Biochemist: The target is a PadR family transcriptional regulator from Alphaproteobacteria, possibly just one domain of it. What is the site like?

Structural biologist: It is a mostly helical, hydrophobic surface with charged residues at its edges. Every structure and binding outcome here is predicted, not measured.

Biochemist: The target sequence is: MSLSKFFILCVLQDRPLHGYDIAKEVERRTEGCCAPREGTIYPVLKQFAEGGYVTYESKIVSGRERKTYAITDKGREAFRVGLGEWMKMTKTLEGCVPMLAQRR

The starting design, a 77-residue minibinder, is: SEEEEEEIKKEIKELRALLKEQKRRKRVFEKAVKEFEAMENPSEEIVALIKILKVNIPAFPMVIRILKRKIKELEAA

In silico complex, binder last:
């Protein structure tokens, strides 16, 4: 699972959000490091909806469609698996730190 | 039931250990980036490691928040 997909599911753990608010929350929590663009986030959300990882409700607000996305149980399971993979990877990265520092 | 309560207590203990580990690892990553970025002519391997560490650092607060929330939910049950 890519980090962008992981962060989107992570943000949706808290509550349902509009797509724009998902992007803002990912940017805020990552302090700008992972700032998904509009052209990146909506294709991911479409994929998640088609795969059953999120659902959404559509409403028309000021003549524009506005979708509120909510994570499903399938999405929570995918996040749990991705979290485990992330923890294994970061443990391995931690092991590299002392080796390179010692070889100054 | 008592069996269910004991399983919840065990899960809370495991989550608290995992939370402590994530906080510790975040500090290790942050310290490493600071030290490596202070190097005047780092090797290609160190430059690559800095980049990978920096990309993953922002995930720690998000993960820590999720673990804290799950512990809180189990304690309220």
């Amino acid at each position: 699972m890519s980090l962008s997909k992981f962060f989107i599911l992570c943000v949706l753990q808290d509550r349902p959000l509009h797509g724009y608010d998902i992007a803002k929350e990912v940017e805020r929590r990552t302090e700008g490091c992972c700032a998904p663009r509009e052209g990146t986030i909506y294709p991911v959300l479409k994929q998640f909806a088609e795969g059953g990882y999120v659902t959404y409700e559509s409403k028309i607000v000021s003549g524009r469609e506005r979708k509120t996305y909510a994570i499903t149980d399938k999405g929570r399971e995918a996040f749990r698996v991705g979290l485990g993979e992330w923890m294994k990877m970061t443990k391995t990265l931690e092991g590299c730190v002392p080796m390179l520092a010692q070889r100054r | 039931s008592e069996e269910e309560e004991e399983e919840i207590k065990k899960e809370i203990k495991e989550l608290r250990a995992l939370l402590k580990e994530q906080k510790r690892r975040k500090r290790v990553f942050e310290k490493a980036v600071k030290e490596f970025e202070a190097m005047e002519n780092p090797s290609e391997e160190i430059v690559a490691l800095i980049k990978i560490l920096k990309v993953n650092i922002p995930a720690f607060p998000m993960v820590i928040r999720i673990l804290k929330r799950k512990i809180k939910e189990l304690e309220a049950a």

How do they meet?

Structural biologist: The binder's first helix runs along the target's Met87, Thr90, Glu94 and Val97. Its second stretches from the target's Leu100, past Leu93, Trp86 and Phe7, to Asp14. Each variant carries replacements in the binder and is compared with the parent, the best design so far.

Biochemist: What does Gln22Trp + Ile46Leu do?

Structural biologist: Predicted binding is far weaker, so the starting design remains the parent. Gln22 rests on the target's Met87, while tryptophan also reaches Trp86, Thr90 and Lys91. Leu46 loses isoleucine's contact with target Leu100, and binder Asn56 leaves Thr90. The large ring may crowd the interface, but either replacement could be responsible.

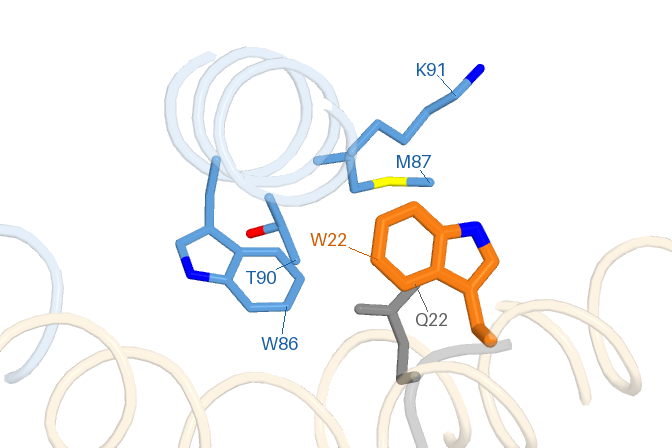
Gln22Trp beside target Trp86, Met87, Thr90 and Lys91, with the old side chain gray, the new one orange and target residues blue. Throughout, dashed lines are the polar contacts of just the one model drawn; the text follows the consensus of the predictions, so the two can differ.

Biochemist: And Asn56Met + Ala59Gly?

Structural biologist: This gives stronger predicted binding and becomes the parent. Met56 gives up asparagine's hydrogen bond to target Trp86 and its contact with Thr90, and lies against Trp86, Met89 and Leu93. Gly59 only grazes the target's Phe7 and Trp86, where alanine packed. Binder Gln22 gains a hydrogen bond to Trp86. A longer side chain at 56 and less bulk at 59 may seat the helix better, though their effects aren't separated.

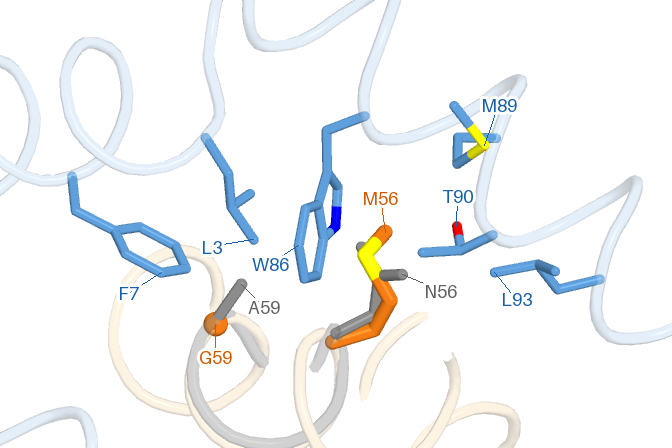
Asn56Met + Ala59Gly with target Phe7, Trp86, Met89, Thr90 and Leu93.

Biochemist: What about Phe36Trp + Glu45Ile?

Structural biologist: Predicted binding is about the same, and the parent stays. Trp36 keeps the target's Val97 but loses Ala101, while Ile45 settles onto Leu100, which glutamate only brushes. Gains and losses may cancel.

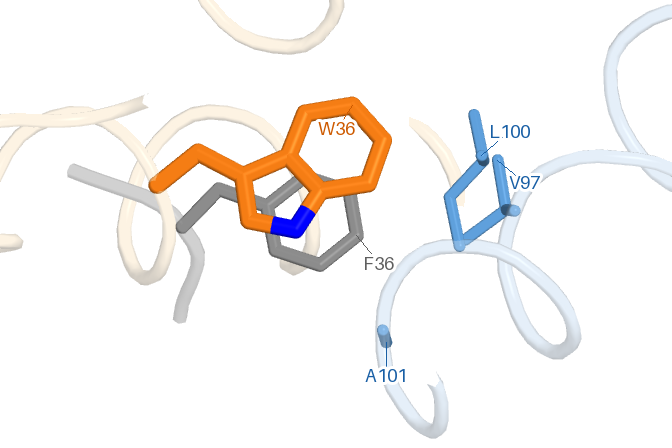
Phe36Trp near target Val97, Leu100 and Ala101.

Biochemist: How does Glu45Asp fare?

Structural biologist: It makes no real difference to predicted binding and isn't kept. Aspartate touches the target's Leu100 and forms a salt bridge with Arg103. An ion pair at the rim may add little because water competes for both charges.

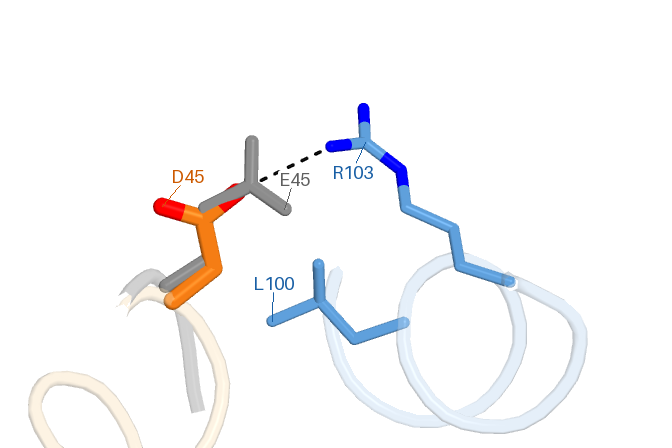
Glu45Asp with target Leu100 and Arg103.

Biochemist: What happens with Gly59Val + Arg69Leu?

Structural biologist: Predicted binding weakens, so both are dropped. Val59 packs against the target's Phe7 and Trp86, but binder Pro58 and Val63 lose their contacts with Cys33 and Phe6. Leu69 can make neither arginine's salt bridge to target Asp14 nor its hydrogen bond to the Gln13 backbone. Crowding and lost charge pairing are both plausible costs.

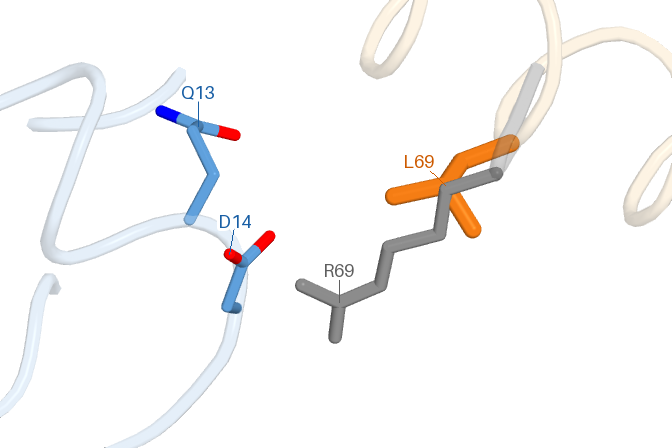
Arg69Leu next to target Gln13 and Asp14.

Biochemist: And Pro58His + Gly59Leu?

Structural biologist: The parent stays, since this pair is predicted to bind more weakly. His58 trades the target's Thr30 for Glu31 while keeping Cys33. Leu59 reaches Phe7, Thr30, Cys34 and Trp86, yet binder Leu49 and Val63 lose Cys96 and Phe6. The added bulk may shift the helix at the expense of packing elsewhere.

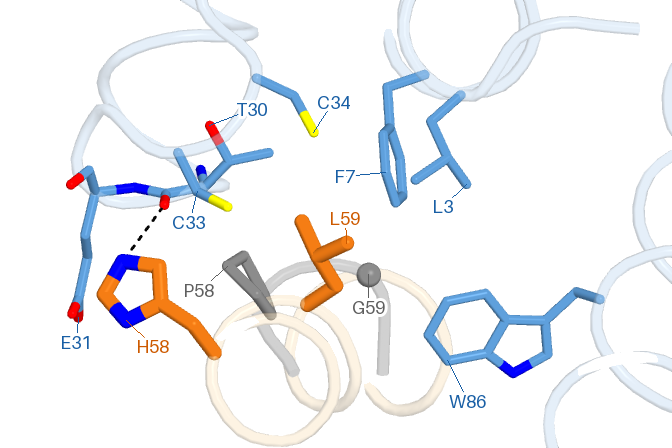
Pro58His + Gly59Leu among target Phe7, Thr30, Glu31, Cys33, Cys34 and Trp86.

Biochemist: What comes of Ala32Gln + Arg65Lys?

Structural biologist: Little changes in predicted binding, and neither is retained. Gln32 sits on the target's Val97 as alanine does. Lys65 preserves the salt bridge to Asp14 and, like arginine, lies near the like-charged target Arg29. Either positive side chain seems to serve.

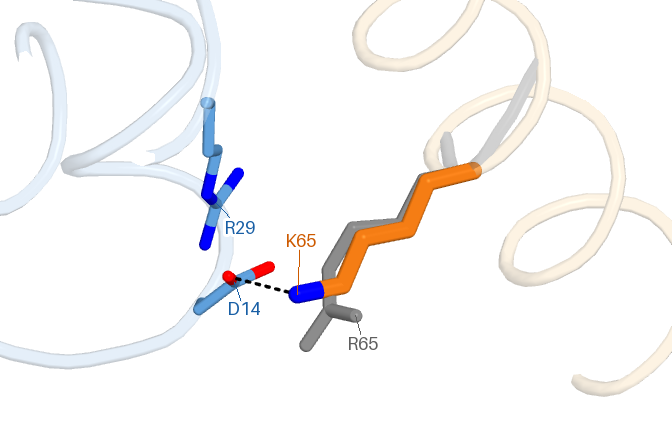
Arg65Lys with target Asp14 and Arg29.

Biochemist: What about Ala38Leu?

Structural biologist: Predicted binding holds level, so alanine stays. Neither side chain has a lasting contact with the target, which probably leaves the extra hydrophobic surface unused.

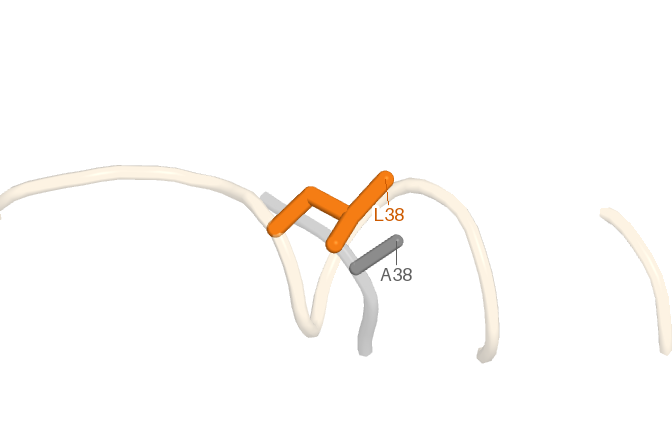
Ala38Leu, with no target residue close enough to be drawn.

Biochemist: And Leu18Met?

Structural biologist: The prediction is for much the same binding, and leucine remains. Both lean on the target's Met87, so one hydrophobic side chain appears to stand in for the other.

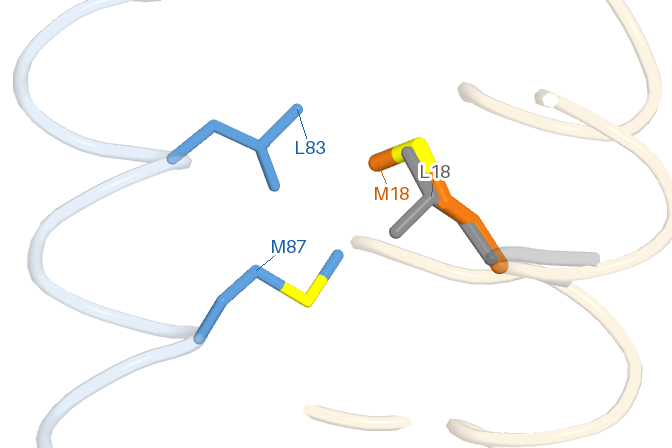
Leu18Met near target Leu83 and Met87.

Biochemist: What does Met56His do?

Structural biologist: Predicted binding is stronger, making this the new parent. Histidine keeps methionine's contacts with the target's Trp86, Met89 and Leu93 and adds Leu3. This replacement comes alone, so the gain is its own. Perhaps a flat, rigid ring fills this space better than a flexible chain.

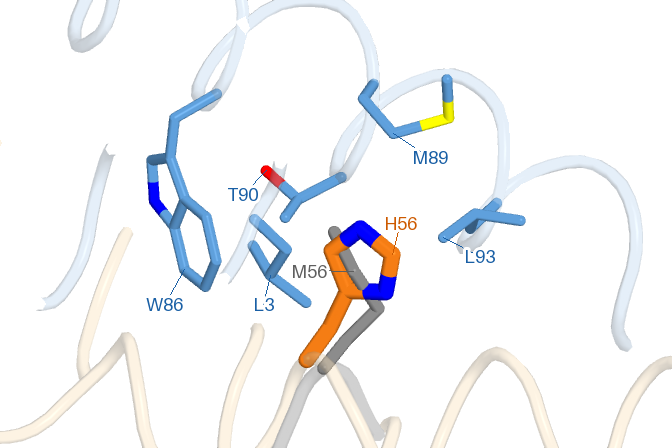
Met56His amid target Leu3, Trp86, Met89, Thr90 and Leu93.

Biochemist: How about His56Asn + Pro58Phe?

Structural biologist: That weakens predicted binding, and the parent is unchanged. Asn56 hydrogen-bonds to the target's Trp86 and touches Met89 and Thr90, but no longer reaches Leu3 or Leu93. Phe58 adds Glu31 to proline's contacts with Thr30 and Cys33. The result fits a preference for fuller packing at 56, although phenylalanine may share the blame.

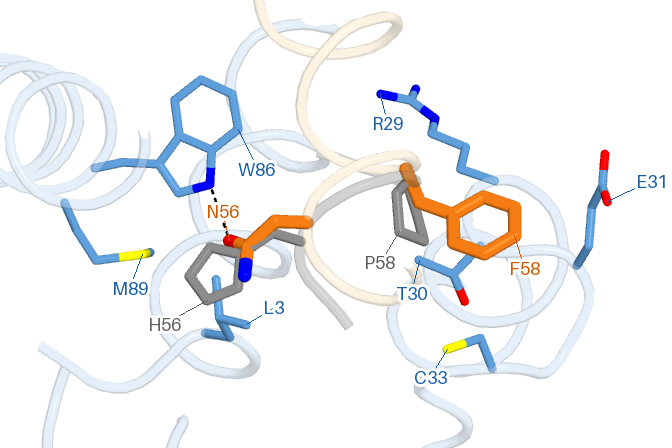
His56Asn + Pro58Phe with target Leu3, Thr30, Glu31, Cys33, Trp86 and Met89.

Biochemist: And Gly59Ala + Arg65His?

Structural biologist: Binding is predicted to be weaker, so neither carries forward. Ala59 packs on the target's Phe7 and Trp86, while binder His56 switches from packing on Trp86 to hydrogen-bonding with it, and Gln22 loses its own bond there. His65, usually uncharged, offers target Asp14 a hydrogen bond in place of a salt bridge. Either the methyl group or the lost charge could matter.

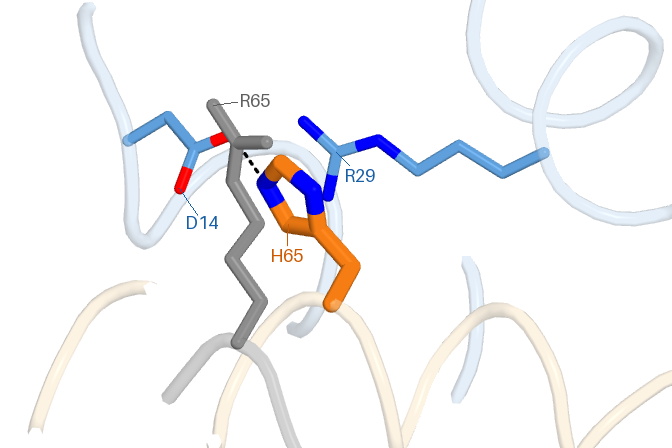
Arg65His beside target Asp14 and Arg29.

Biochemist: What happens with Arg65Met + Arg69Tyr?

Structural biologist: Weaker predicted binding leaves both arginines in place. Met65 rests on the target's Arg29 and Tyr69 hardly reaches Asp14, so the salt bridges to Asp14 vanish, along with the hydrogen bond to the Gln13 backbone. Removing the charge repulsion with Arg29 apparently doesn't compensate.

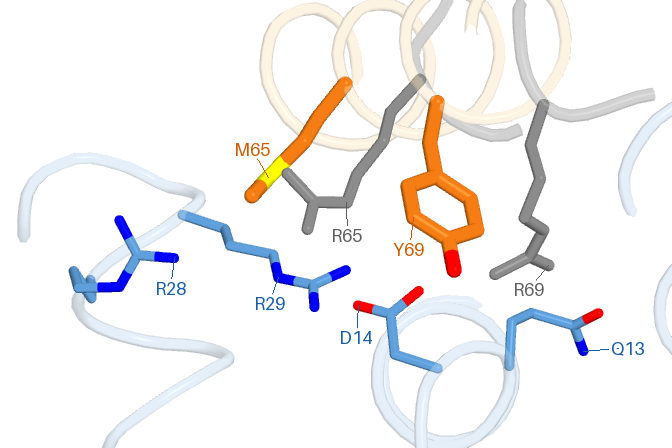
Arg65Met + Arg69Tyr near target Gln13, Asp14, Arg28 and Arg29.

Biochemist: What of Arg25Ser + Val63Thr?

Structural biologist: This variant is predicted to bind more weakly and is set aside. Arg25 lies across the target's Thr90, Lys91 and Glu94 and pairs with the glutamate's charge, whereas serine manages only a hydrogen bond to Glu94. Thr63 keeps valine's contacts with Phe6, Leu83 and Trp86, but brings a hydroxyl into hydrophobic surroundings. Both could hurt.

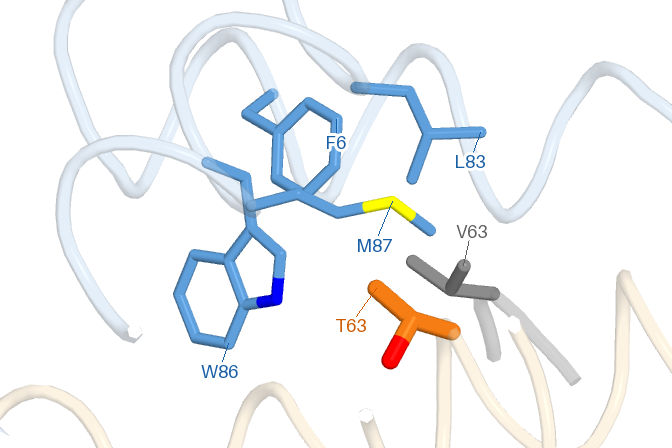
Val63Thr against target Phe6, Leu83, Trp86 and Met87.

Biochemist: And Glu45Trp?

Structural biologist: Predicted binding barely moves, so glutamate stays. Tryptophan likewise only skims the target's Leu100. With isoleucine and aspartate also tolerated, this position seems to ask for nothing in particular.

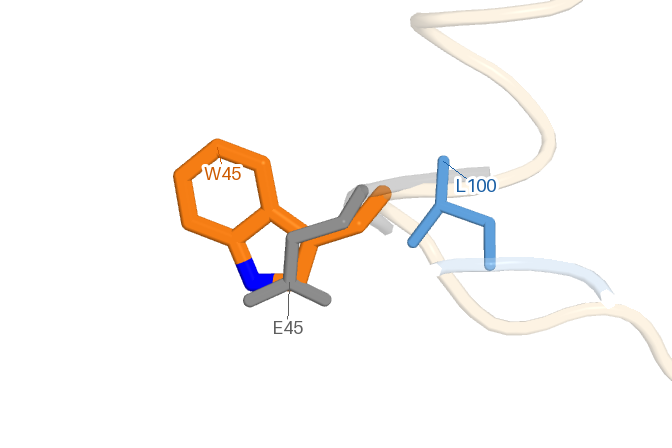
Glu45Trp near target Leu100.

Biochemist: What does Phe60Pro + Arg65Lys give?

Structural biologist: Much weaker predicted binding, so the parent stands. No reliable bound arrangement emerges, which leaves the new contacts unknown. In the parent, Phe60 lies on the target's Trp86 and Thr90, and Arg65 pairs with Asp14. Since Lys65 is tolerated in an earlier variant, proline is the likelier cause: it removes the aromatic ring and can break a helix.

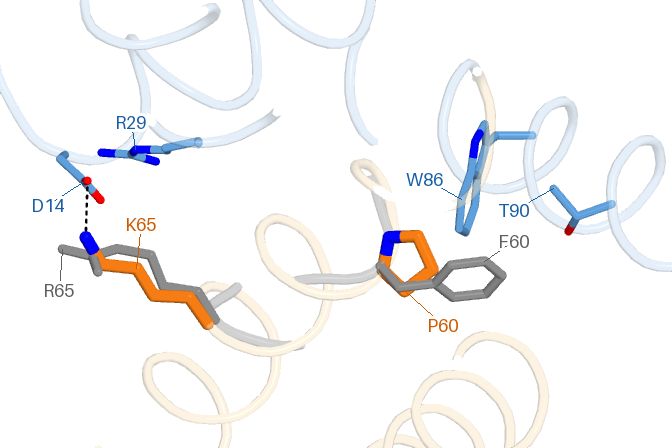
Phe60Pro + Arg65Lys with target Asp14, Arg29, Trp86 and Thr90.

Biochemist: How does Arg69Lys compare?

Structural biologist: It is about even in predicted binding, and arginine is retained. Lysine loses the hydrogen bond to the target's Gln13 backbone but keeps the salt bridge to Asp14, suggesting that the charge matters more.

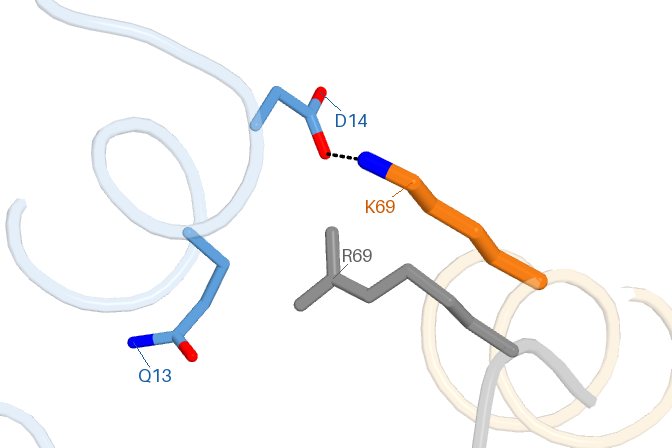
Arg69Lys beside target Gln13 and Asp14.

Biochemist: And Gln22Val + Leu49His?

Structural biologist: Predicted binding strengthens, and this becomes the parent. Val22 stays on the target's Met87 without glutamine's hydrogen bond to Trp86. His49 keeps Cys96 and Leu100, exchanges Val97 for Leu93, and hydrogen-bonds to the Leu93 backbone. Binder Arg25 also gains hydrogen bonds to Thr90 and the Met87 backbone. These polar links may explain the gain, but neither replacement can be credited alone.

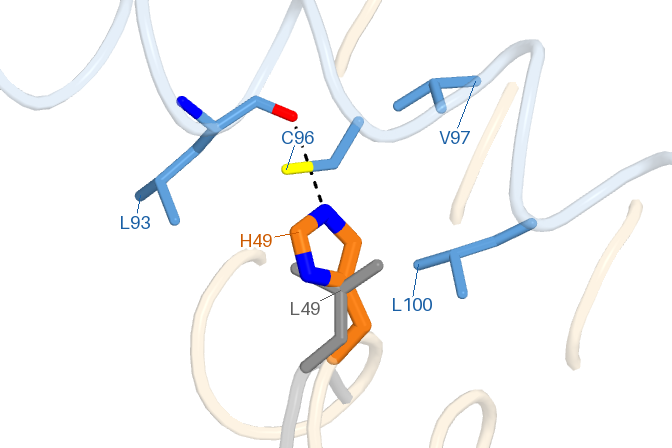
Leu49His with target Leu93, Cys96, Val97 and Leu100.

Biochemist: What about Ile52Val?

Structural biologist: Predicted binding is essentially unchanged, so isoleucine stays. Valine still touches the target's Leu93, and the missing methyl group seems dispensable.

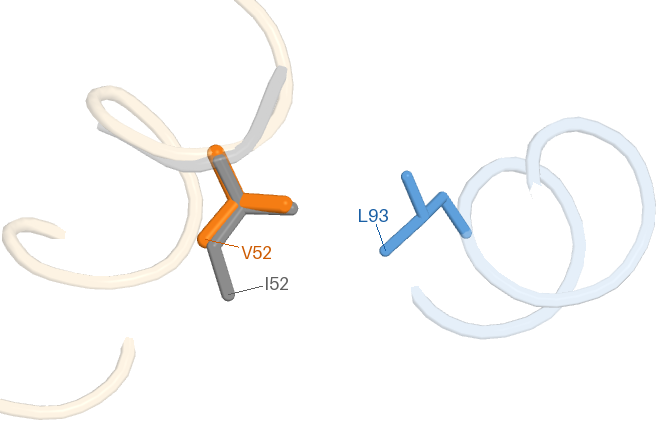
Ile52Val against target Leu93.

Biochemist: Which design is best overall?

Structural biologist: The one carrying Gln22Val + Leu49His + Asn56His + Ala59Gly. Its predicted binding is far stronger than the starting design's, and its interface is modelled with confidence.

Its sequence is: SEEEEEEIKKEIKELRALLKEVKRRKRVFEKAVKEFEAMENPSEEIVAHIKILKVHIPGFPMVIRILKRKIKELEAA

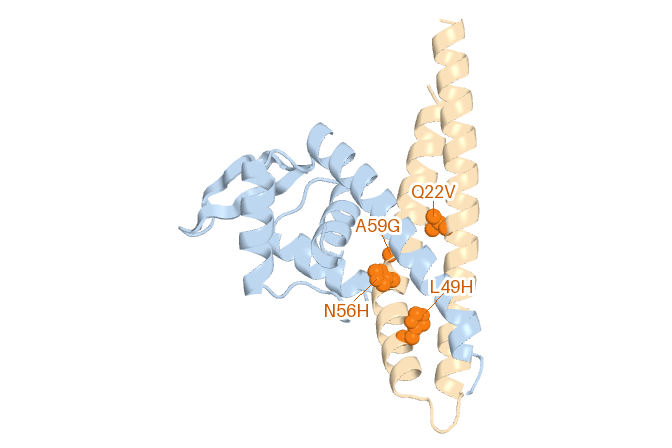
The whole final complex, with the target pale blue, the binder pale orange and side chains that differ from the start as orange spheres.

Biochemist: So what does this target want from a binder?

Structural biologist: The predictions favor a hydrophobic face with well-placed polar groups. Binder Phe60 and Val63 cover the target's Trp86 region. Binder Phe29, Phe36, Met62 and Ile66 extend the packing, although Phe29, Met62 and Ile66 are never varied. Histidine is preferred at binder position 56, where in the final design it touches the target's Leu3, Thr90 and Leu93 and hydrogen-bonds to Trp86. His49, bonded to the target's Leu93 backbone, is favored together with a compact Val22.

Positive charge is favored at binder positions 65 and 69, facing target Asp14, and either can be lysine. So is a long, positive side chain at 25, facing Glu94. Binder positions 18, 32, 36, 38, 45 and 52 tolerate the replacements tried, without gain.

The predictions argue against proline at binder position 60, large rings at 22 or 58, anything bigger than glycine at 59, a polar group at 63, and removing the charges that face Asp14 and Glu94. Those warnings come from paired replacements, so each is an inference. Extra contacts alone are a poor guide: the favored side chains appear to fit without displacing their neighbors.